A phenylalanine on a strand of the target, a bacterial DUF1203 domain-containing protein, offers an aromatic ring to the helical minibinder examined here. Every structure and binding outcome below comes from computational prediction, not measurement.

Target sequence: MSYKVVPIPSEIARGVRETMRAPQYQHPAFADVAKGYGPCRQCLKTFVRDADERILFTYNSFENLSPLPLPGPVFIHKNECRAYDGDGFPPDLVALPLLFEGFGRDSELLIREPVEKDAIDAQLARIFASAGVRYVNIRNAEAGCFVARVDRA

Starting binder: SPIEKLEEILKEIQEEMKEEEDPEEIIRLAHLGQAIDRLKDSLRRNSPNIEEDLKDLFKWFVRVAKDLDKDISERLKDVIEEIAEEKGFDFFS

Backbone model:
């Protein structure tokens, strides 16, 4: 089984950088120098603390639901970066405290597990083999923020 | 029911987020709303994650409560306590 880790859509990241407004409610985004590891939700790399600039805004990880739930906080690099497009799990995420959340057809939460850093491929294969799982969201285990989506490839 | 109370509070938080202009307050409200939504879903499914989700909601409630509308804050506190009592969790002693 193969999978693809999917960052926030590049048009969303571009729109936020251009307008400094969040996509769903159009409320203000704000920028600062990174005080933690992030990661950036576009390139899926960790920030260099005290050096990289970031934009904090809210984003809905459950696109295509109606009605959408409340959006949650996410970071991107303030300066344009390249969206992650690799075939495997992003290297910068492996050591982070993460959760996998497996969702069904109506974004029903079916499985929630801590990411097992030494067995990520096998863990994702097992989650996707579970009945009804359609996609996975990666969340930060400490703050609960959305990081990236995982689809079957 | 606790689920219905959480749904009402979520709608009110959503309206507050739409009106808020302070980015830091918007982010705090977003964290709180996500914690409420996760607990609501766990309750609907009778998930083994209910205790973890309630702890996370209480964490964000404490961080946000003084900046939240007083009525919303009191109602949210009451629902958290109600759920904790019903499930036998001891978060508040």
């Amino acid at each position: 089984m193969s999978y693809k880790v999917v960052p926030i859509p590049s048009e969303i990241a571009r729109g936020v950088r251009e307008t400094m407004r969040a996509p769903q409610y159009q409320h203000p985004a704000f920028a600062d120098v990174a005080k933690g590891y992030g990661p950036c939700r576009q390139c899926l790399k960790t920030f260099v603390r005290d050096a990289d600039e970031r934009i904090l805004f809210t984003y809905n990880s459950f696109e295509n639901l109606s009605p959408l739930p409340l959006p949650g906080p996410v970071f991107i690099h303030k300066n344009e970066c390249r969206a992650y497009d690799g075939d495997g799990f992003p290297p910068d995420l492996v050591a982070l405290p993460l959760l996998f959340e497996g969702f069904g057809r109506d974004s029903e939460l079916l499985i929630r597990e801590p990411v097992e850093k030494d067995a990520i491929d096998a863990q994702l294969a097992r989650i996707f083999a579970s009945a009804g799982v359609r996609y996975v969201n990666i969340r930060n285990a400490e703050a609960g923020c959305f990081v990236a989506r995982v689809d079957r490839a | 029911s606790p689920i219905e109370k959480l749904e009402e509070i979520l709608k009110e938080i959503q309206e507050e987020m739409k009106e808020e202009e302070d980015p830091e307050e918007i982010i705090r409200l977003a964290h709180l709303g996500q914690a409420i939504d996760r607990l609501k879903d766990s309750l609907r499914r009778n998930s083994p994650n209910i205790e973890e989700d309630l702890k996370d909601l209480f964490k964000w409630f404490v961080r946000v409560a003084k900046d939240l509308d007083k009525d919303i804050s009191e109602r949210l506190k009451d629902v958290i306590e109600e759920i904790a009592e019903e499930k036998g969790f001891d978060f508040f002693s």

That phenylalanine, target Phe30, initially meets the beginning of binder helix 2, which runs on past target Pro73 toward Glu108 and Arg112. Helix 1 lies against target Tyr25 and Leu70, and helix 3 reaches target Arg112 and Glu142. Each variant makes swaps in the running best, initially the starting binder.

Variant 1 makes Pro23Ile, Gln34Glu, Asp37Asn and Arg45Gln in helix 2. The old residues respectively contact target Phe30, contact Gly72, graze Pro69 and form a salt bridge with Glu108. Its predicted binding underperforms the running best. Ile23 keeps target Phe30 and Glu34 pairs with target Arg139, but Asn37 makes no lasting contact and Gln45 loses the salt bridge, possibly offsetting the new pair.

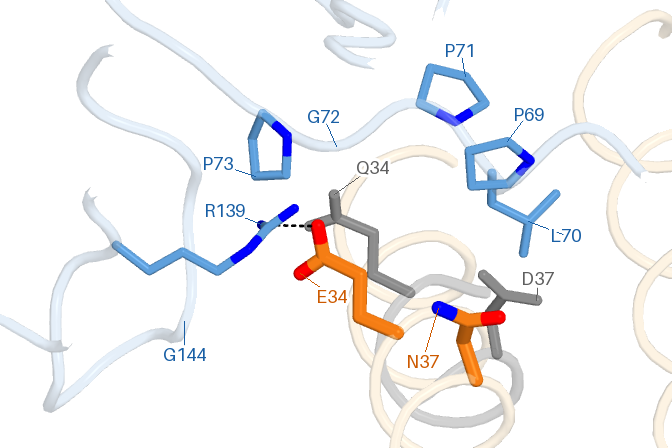
Gln34Glu and Asp37Asn near target Pro69, Gly72 and Arg139, with old side chains gray, new ones orange and target residues blue. Each close-up shows one of several predicted models, with close polar atoms joined by dashes; the text follows the consensus of the predictions, so the two can differ.

Variant 2, Asp41Asn, replaces a helix 2 carboxylate that brushes target Leu109. Predicted binding after this swap is better than that of the running best, and it is carried forward. Asn41 has no persistent contact, while binder Ile26 gains target Pro28 and Gln34 hydrogen-bonds to the target Leu70 backbone. Removing a charge beside a nonpolar side chain may help.

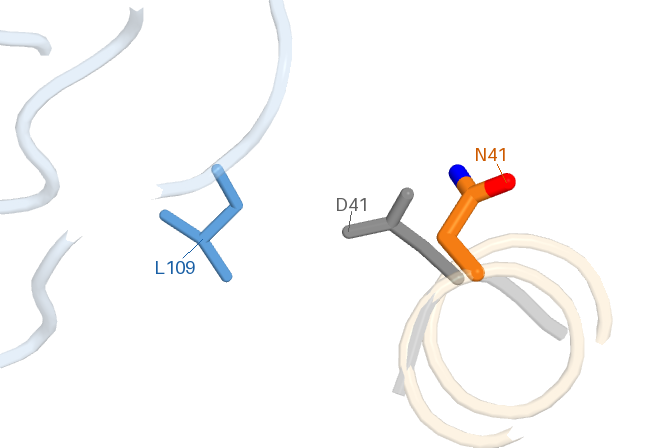
Asp41Asn beside target Leu109.

Variant 3 combines Met17Val, Glu21Ala, Arg38Gln and Trp60Phe. Met17, in helix 1, touches target His27 and Leu70; Arg38 lies against target Arg139 despite their like charges; Glu21 and Trp60 skim target Pro28 and Ala143, respectively. Its modelled grip loosens greatly. Phe60 settles against target Ala143, but Val17 loses target Leu70 and Gln38 loses target Arg139. Shorter side chains may leave gaps, though no swap is isolated.

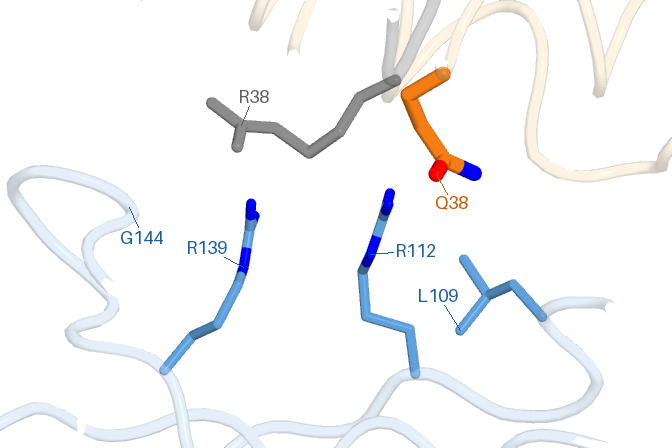
Arg38Gln near target Leu109, Arg112, Arg139 and Gly144.

Variant 4 pairs Glu21Asp, in a loop, with Asp37Pro, in helix 2; the old residues graze target Pro28 and Pro69, respectively. The model suggests that these swaps leave affinity far lower than before. Asp21 still grazes its neighbor, Pro37 holds no contact, and binder Arg38 leaves target Arg139. Proline cannot donate a backbone hydrogen bond and probably distorts the helix.

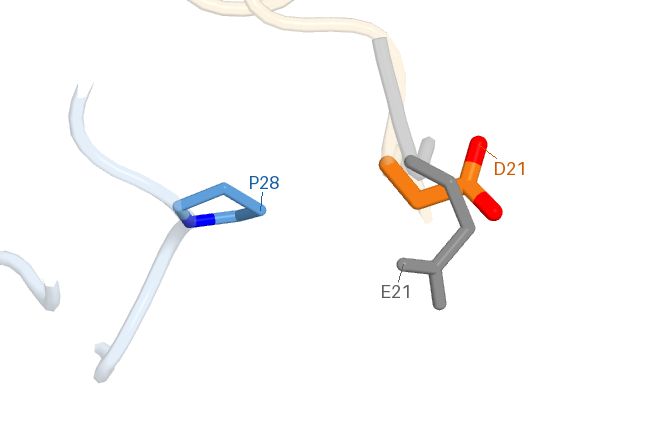
Glu21Asp beside target Pro28.

Variant 5 makes Met17Leu and Ser42Ala. Met17 touches target His27 and Leu70, whereas Ser42, in helix 2, has no regular partner. Its predicted binding falls far short of the running best. Leu17 keeps both contacts and Ala42 adds none, while binder Gln34 loses its backbone hydrogen bond. These small differences do not explain so large a drop.

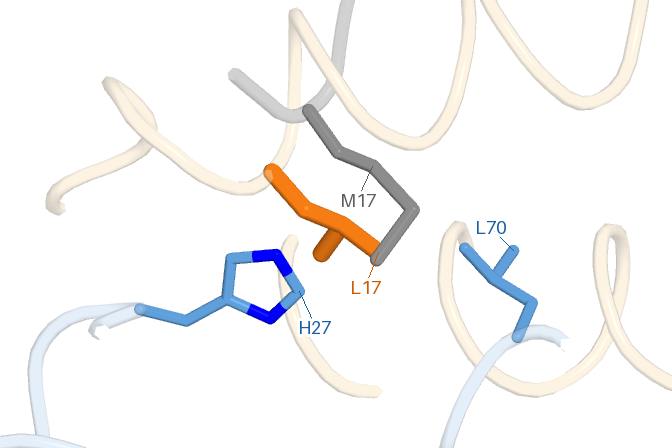
Met17Leu beside target His27 and Leu70.

Variant 6 makes Lys18Asp and Asn49Phe. Lys18, in helix 1, now has no stable contact, and Asn49, in the loop after helix 2, rests on target Arg112. Computed binding is better than that of the running best, and both swaps are kept. Asp18 hydrogen-bonds to target His27, and Phe49 covers target Leu109, Ile111 and Arg112. A ring plausibly suits this partly nonpolar strand, though either swap could contribute.

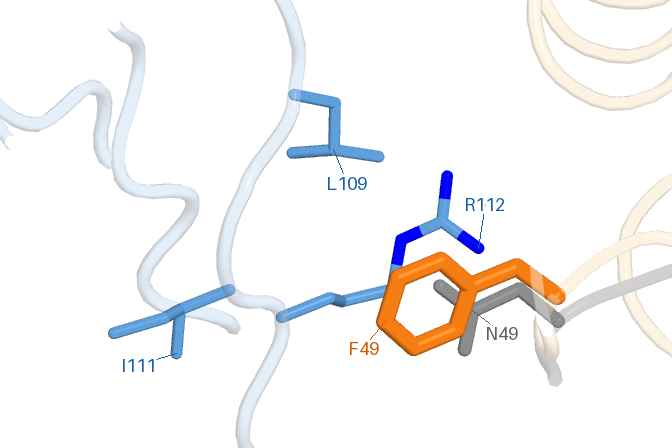
Asn49Phe beside target Leu109, Ile111 and Arg112.

Variant 7, Asp56Tyr, changes a helix 3 residue without a consistent target contact. Its predicted grip loosens. Tyr56 meets target Ala143 and Gly144 and hydrogen-bonds to the Ala143 backbone, but binder Arg38 loses its contacts with target Arg139 and Gly144. The ring may simply displace an existing interaction.

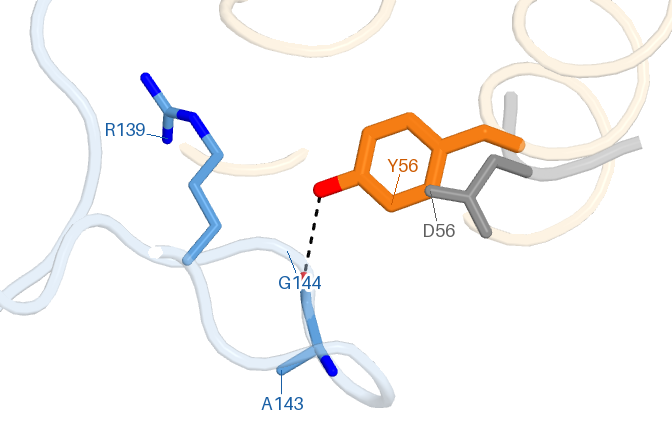
Asp56Tyr near target Arg139, Ala143 and Gly144.

Variant 8, Gly33Leu, adds a side chain where helix 2 just reaches target Leu70. The model suggests that this leaves affinity much lower than before. Leu33 contacts target Leu70, but binder Pro23 and Ala30 lose target Pro28 and Gly72, respectively. The added bulk probably props the helix away from the surface.

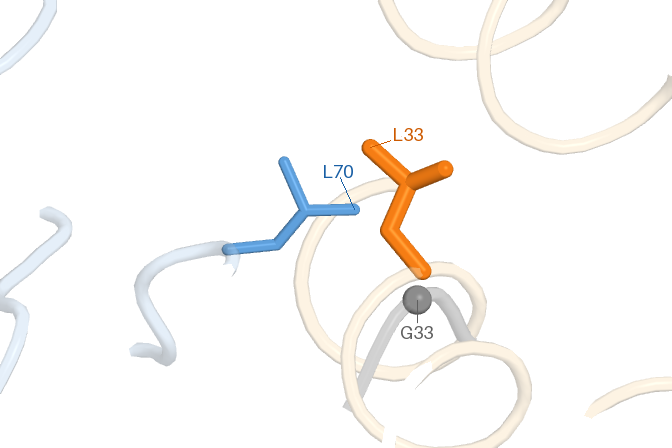
Gly33Leu beside target Leu70.

Variant 9, Ile26Phe, enlarges a helix 2 residue resting against target His27 and Pro28. Its predicted binding parallels the running best, and the swap is set aside. Phe26 additionally reaches target Phe30 and Thr58, but binder Asp18 loses its hydrogen bond and Pro23 loses target Pro28 and Ala29. Gains and losses may cancel.

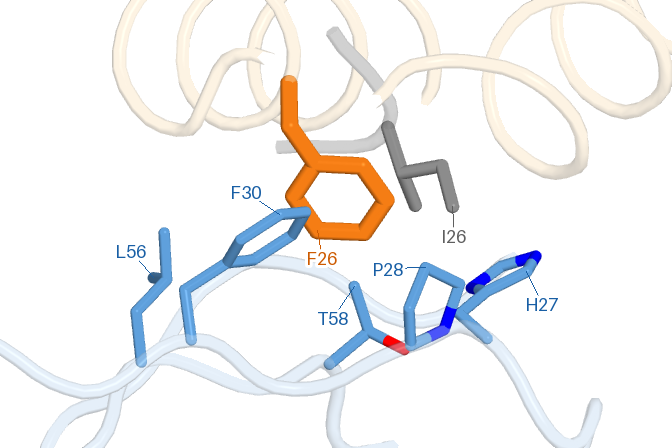
Ile26Phe among target His27, Pro28, Phe30, Leu56 and Thr58.

Variant 10 combines Asp18Ser, Pro23Met, Ile26Phe and Phe49Trp. Asp18 hydrogen-bonds to target His27, Pro23 spans target Pro28 to Phe30, Ile26 touches target His27 and Pro28, and Phe49 covers target Leu109, Ile111 and Arg112. Modelled binding is better than that of the running best, and all four are carried forward. Ser18 gives up the hydrogen bond, but Met23 meets target Phe30, Asp32 and Leu56, Phe26 adds target Phe30, Leu56 and Thr58, and Trp49 adds target Leu110. Broader nonpolar burial is a likely reason, though the credit cannot be divided.

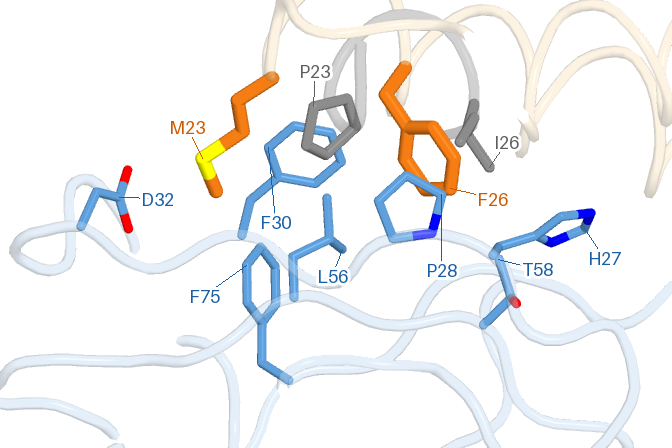
Ile26Phe and Pro23Met near target His27, Phe30, Asp32, Leu56 and Thr58.

Variant 11 makes Glu20Ile and Asp53Ser. Loop residue Glu20 skims target Pro28 and Phe30, while Asp53, in helix 3, forms a salt bridge with target Arg112. Its computed grip loosens. Ile20 remains peripheral and Ser53 has no lasting partner, so the lost charge pair is a plausible cause.

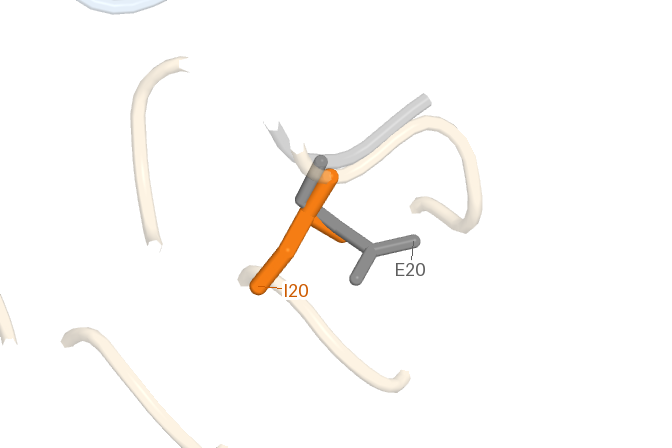
Glu20Ile, with no target residue close enough to be drawn.

Variant 12 makes Arg38Met and Trp49Phe. Arg38 lies against target Arg139, near Arg112, and hydrogen-bonds to the target Gly144 backbone; Trp49 covers target Leu109 to Arg112. The model suggests that affinity stays about where it was, and neither swap is retained. Phe49 covers the same stretch, and Met38 keeps target Arg139. Relief of charge repulsion may balance the lost hydrogen bond.

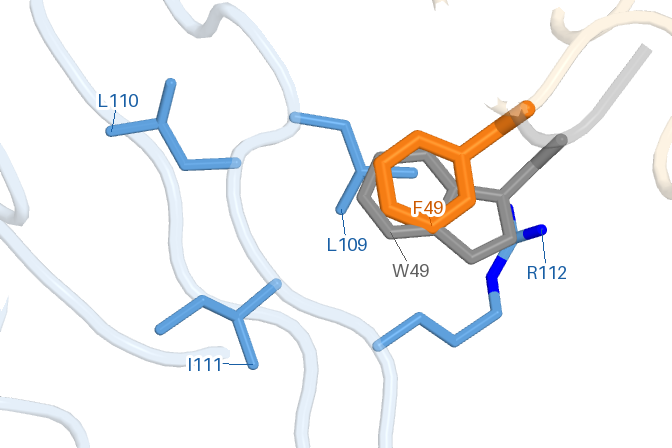
Trp49Phe beside target Leu109, Leu110, Ile111 and Arg112.

Variant 13 pairs Ala30Val with Asp53Gly. Ala30, in helix 2, touches target Pro73, and Asp53 pairs with target Arg112. Its predicted binding underperforms the running best. Val30 adds target Thr58 and Gly72, but binder Phe26 loses target Leu56, and Gly53 forfeits the salt bridge. That loss again seems costly, although crowding by valine or glycine's poor helix propensity could contribute.

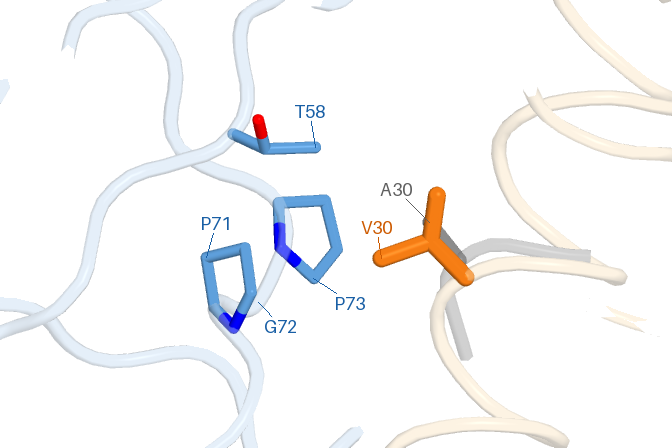
Ala30Val beside target Thr58, Pro71, Gly72 and Pro73.

Variant 14 combines Ser18Thr, Glu21Tyr, Phe26Met and Glu52Asp. Ser18 brushes target His27 and Pro28, Glu21 brushes target Phe30, Phe26 fills the patch from target His27 to Thr58, and Glu52, in helix 3, pairs with target Arg112. Predicted binding is on par with that of the running best, which stands. Thr18 and Tyr21 stay marginal, and Asp52 loses the salt bridge. Met26 preserves the ring's contacts, suggesting that nonpolar bulk matters more than aromaticity.

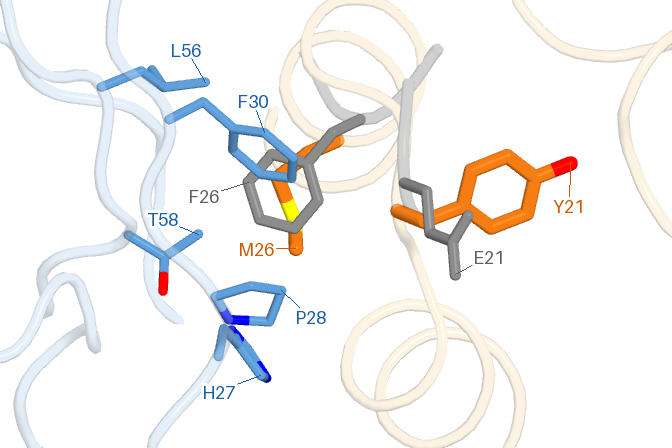
Phe26Met and Glu21Tyr near target His27, Pro28, Phe30, Leu56 and Thr58.

Variant 15 makes Phe26Ser and Glu52Ile, replacing the ring on that patch and a salt bridge to target Arg112. Its modelled grip loosens. Ser26 retains only target Phe30, and Ile52 hardly reaches target Arg112. Since the previous variant tolerates losing this salt bridge, the vacated patch is the likelier cause.

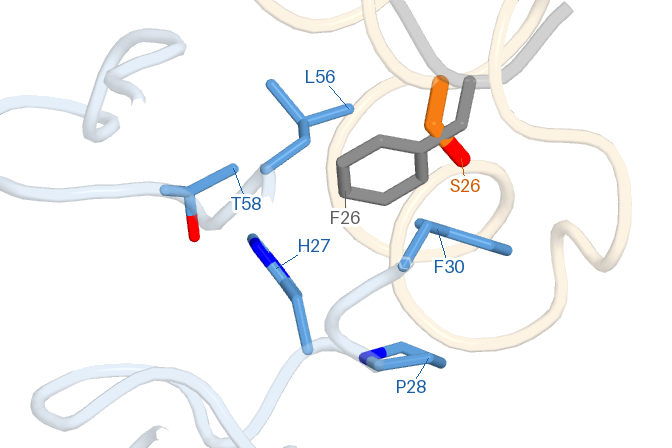
Phe26Ser among target His27, Pro28, Phe30, Leu56 and Thr58.

Variant 16, Arg45Lys, replaces a helix 2 residue that touches target Glu108 and hydrogen-bonds to the target Asp106 backbone. The model suggests that affinity remains roughly where it was, so arginine stays. Lys45 makes no enduring contact. Those particular contacts appear dispensable, at least while the positive charge remains.

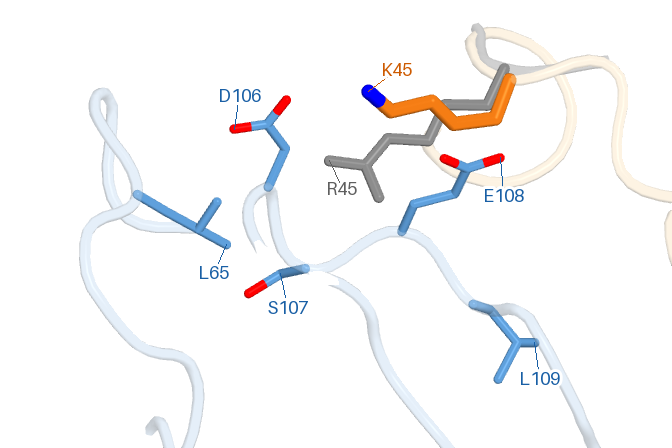
Arg45Lys near target Asp106, Ser107, Glu108 and Leu109.

Variant 17 makes Asp22Asn and Phe26Arg. Loop residue Asp22 grazes target Phe30, beside the patch that Phe26 fills. Its predicted binding greatly underperforms the running best. Asn22 drifts out of contact, Arg26 keeps only target Phe30, and helix 1 loses contacts with target Tyr25 and His27. A charged side chain probably suits this largely nonpolar patch poorly.

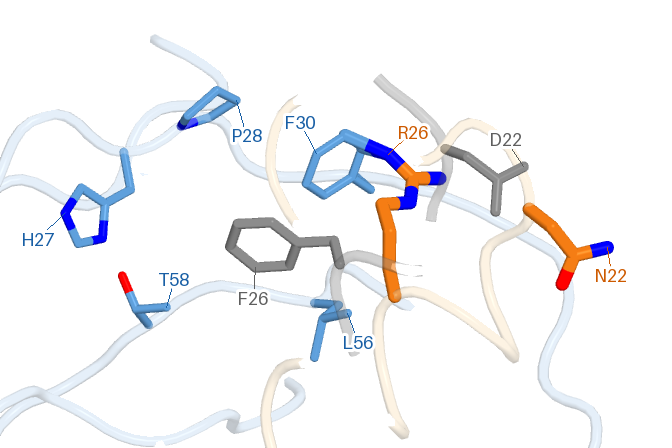
Phe26Arg and Asp22Asn near target His27, Pro28, Phe30, Leu56 and Thr58.

Variant 18 pairs Met17Leu with Ile27Leu. Met17 now touches only target His27, and Ile27, in helix 2, only target Leu56. Computed binding is better than that of the running best, and both are kept. Leu17 adds target Leu70, and Leu27 adds target Pro73 and Phe75, probably filling the nonpolar surface more fully. Met17Leu also appears in the much poorer variant 5, so any benefit from it may depend on context.

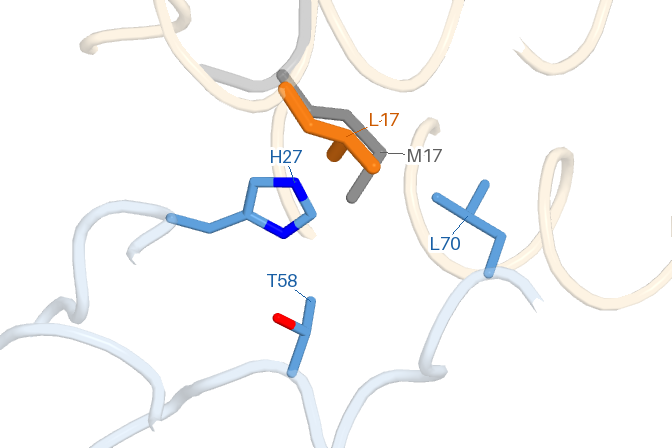
Met17Leu beside target His27, Thr58 and Leu70.

Variant 18 is the best design overall, with a confidently modelled interface and predicted binding far better than the starting binder's. Relative to the start, it carries Met17Leu, Lys18Ser, Pro23Met, Ile26Phe, Ile27Leu, Asp41Asn and Asn49Trp.

Final binder: SPIEKLEEILKEIQEELSEEEDMEEFLRLAHLGQAIDRLKNSLRRNSPWIEEDLKDLFKWFVRVAKDLDKDISERLKDVIEEIAEEKGFDFFS

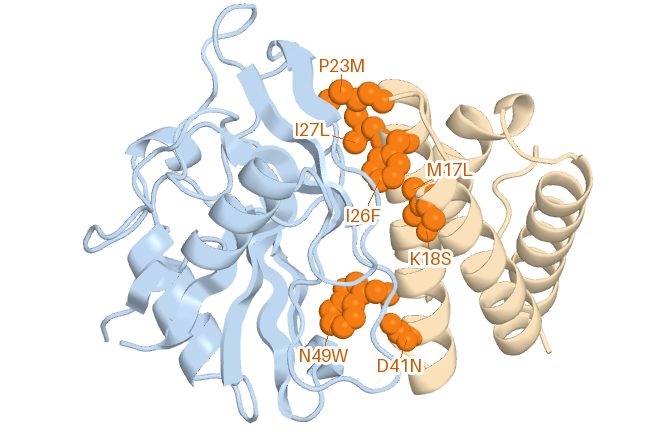
The final complex, with the target pale blue, the binder pale orange and side chains that differ from the start as orange spheres.

The predictions favor nonpolar side chains at two regions of this target. Around target His27, Phe30, Leu56, Leu70 and Pro73, they favor a cluster of binder Leu17, Met23, Leu27 and phenylalanine or methionine at 26. Over target Leu109 to Arg112, they favor phenylalanine or tryptophan at binder position 49, with Asp53 nearby to pair with the arginine. Along helix 2, they favor glycine at 33, neutral asparagine over aspartate at 41, a long arginine or methionine at 38, and arginine or lysine at 45. The swaps to avoid are leucine at 33 and tyrosine at 56 and, on less direct evidence from combined swaps, proline within helix 2, serine or arginine at 26, and loss of the acid at 53.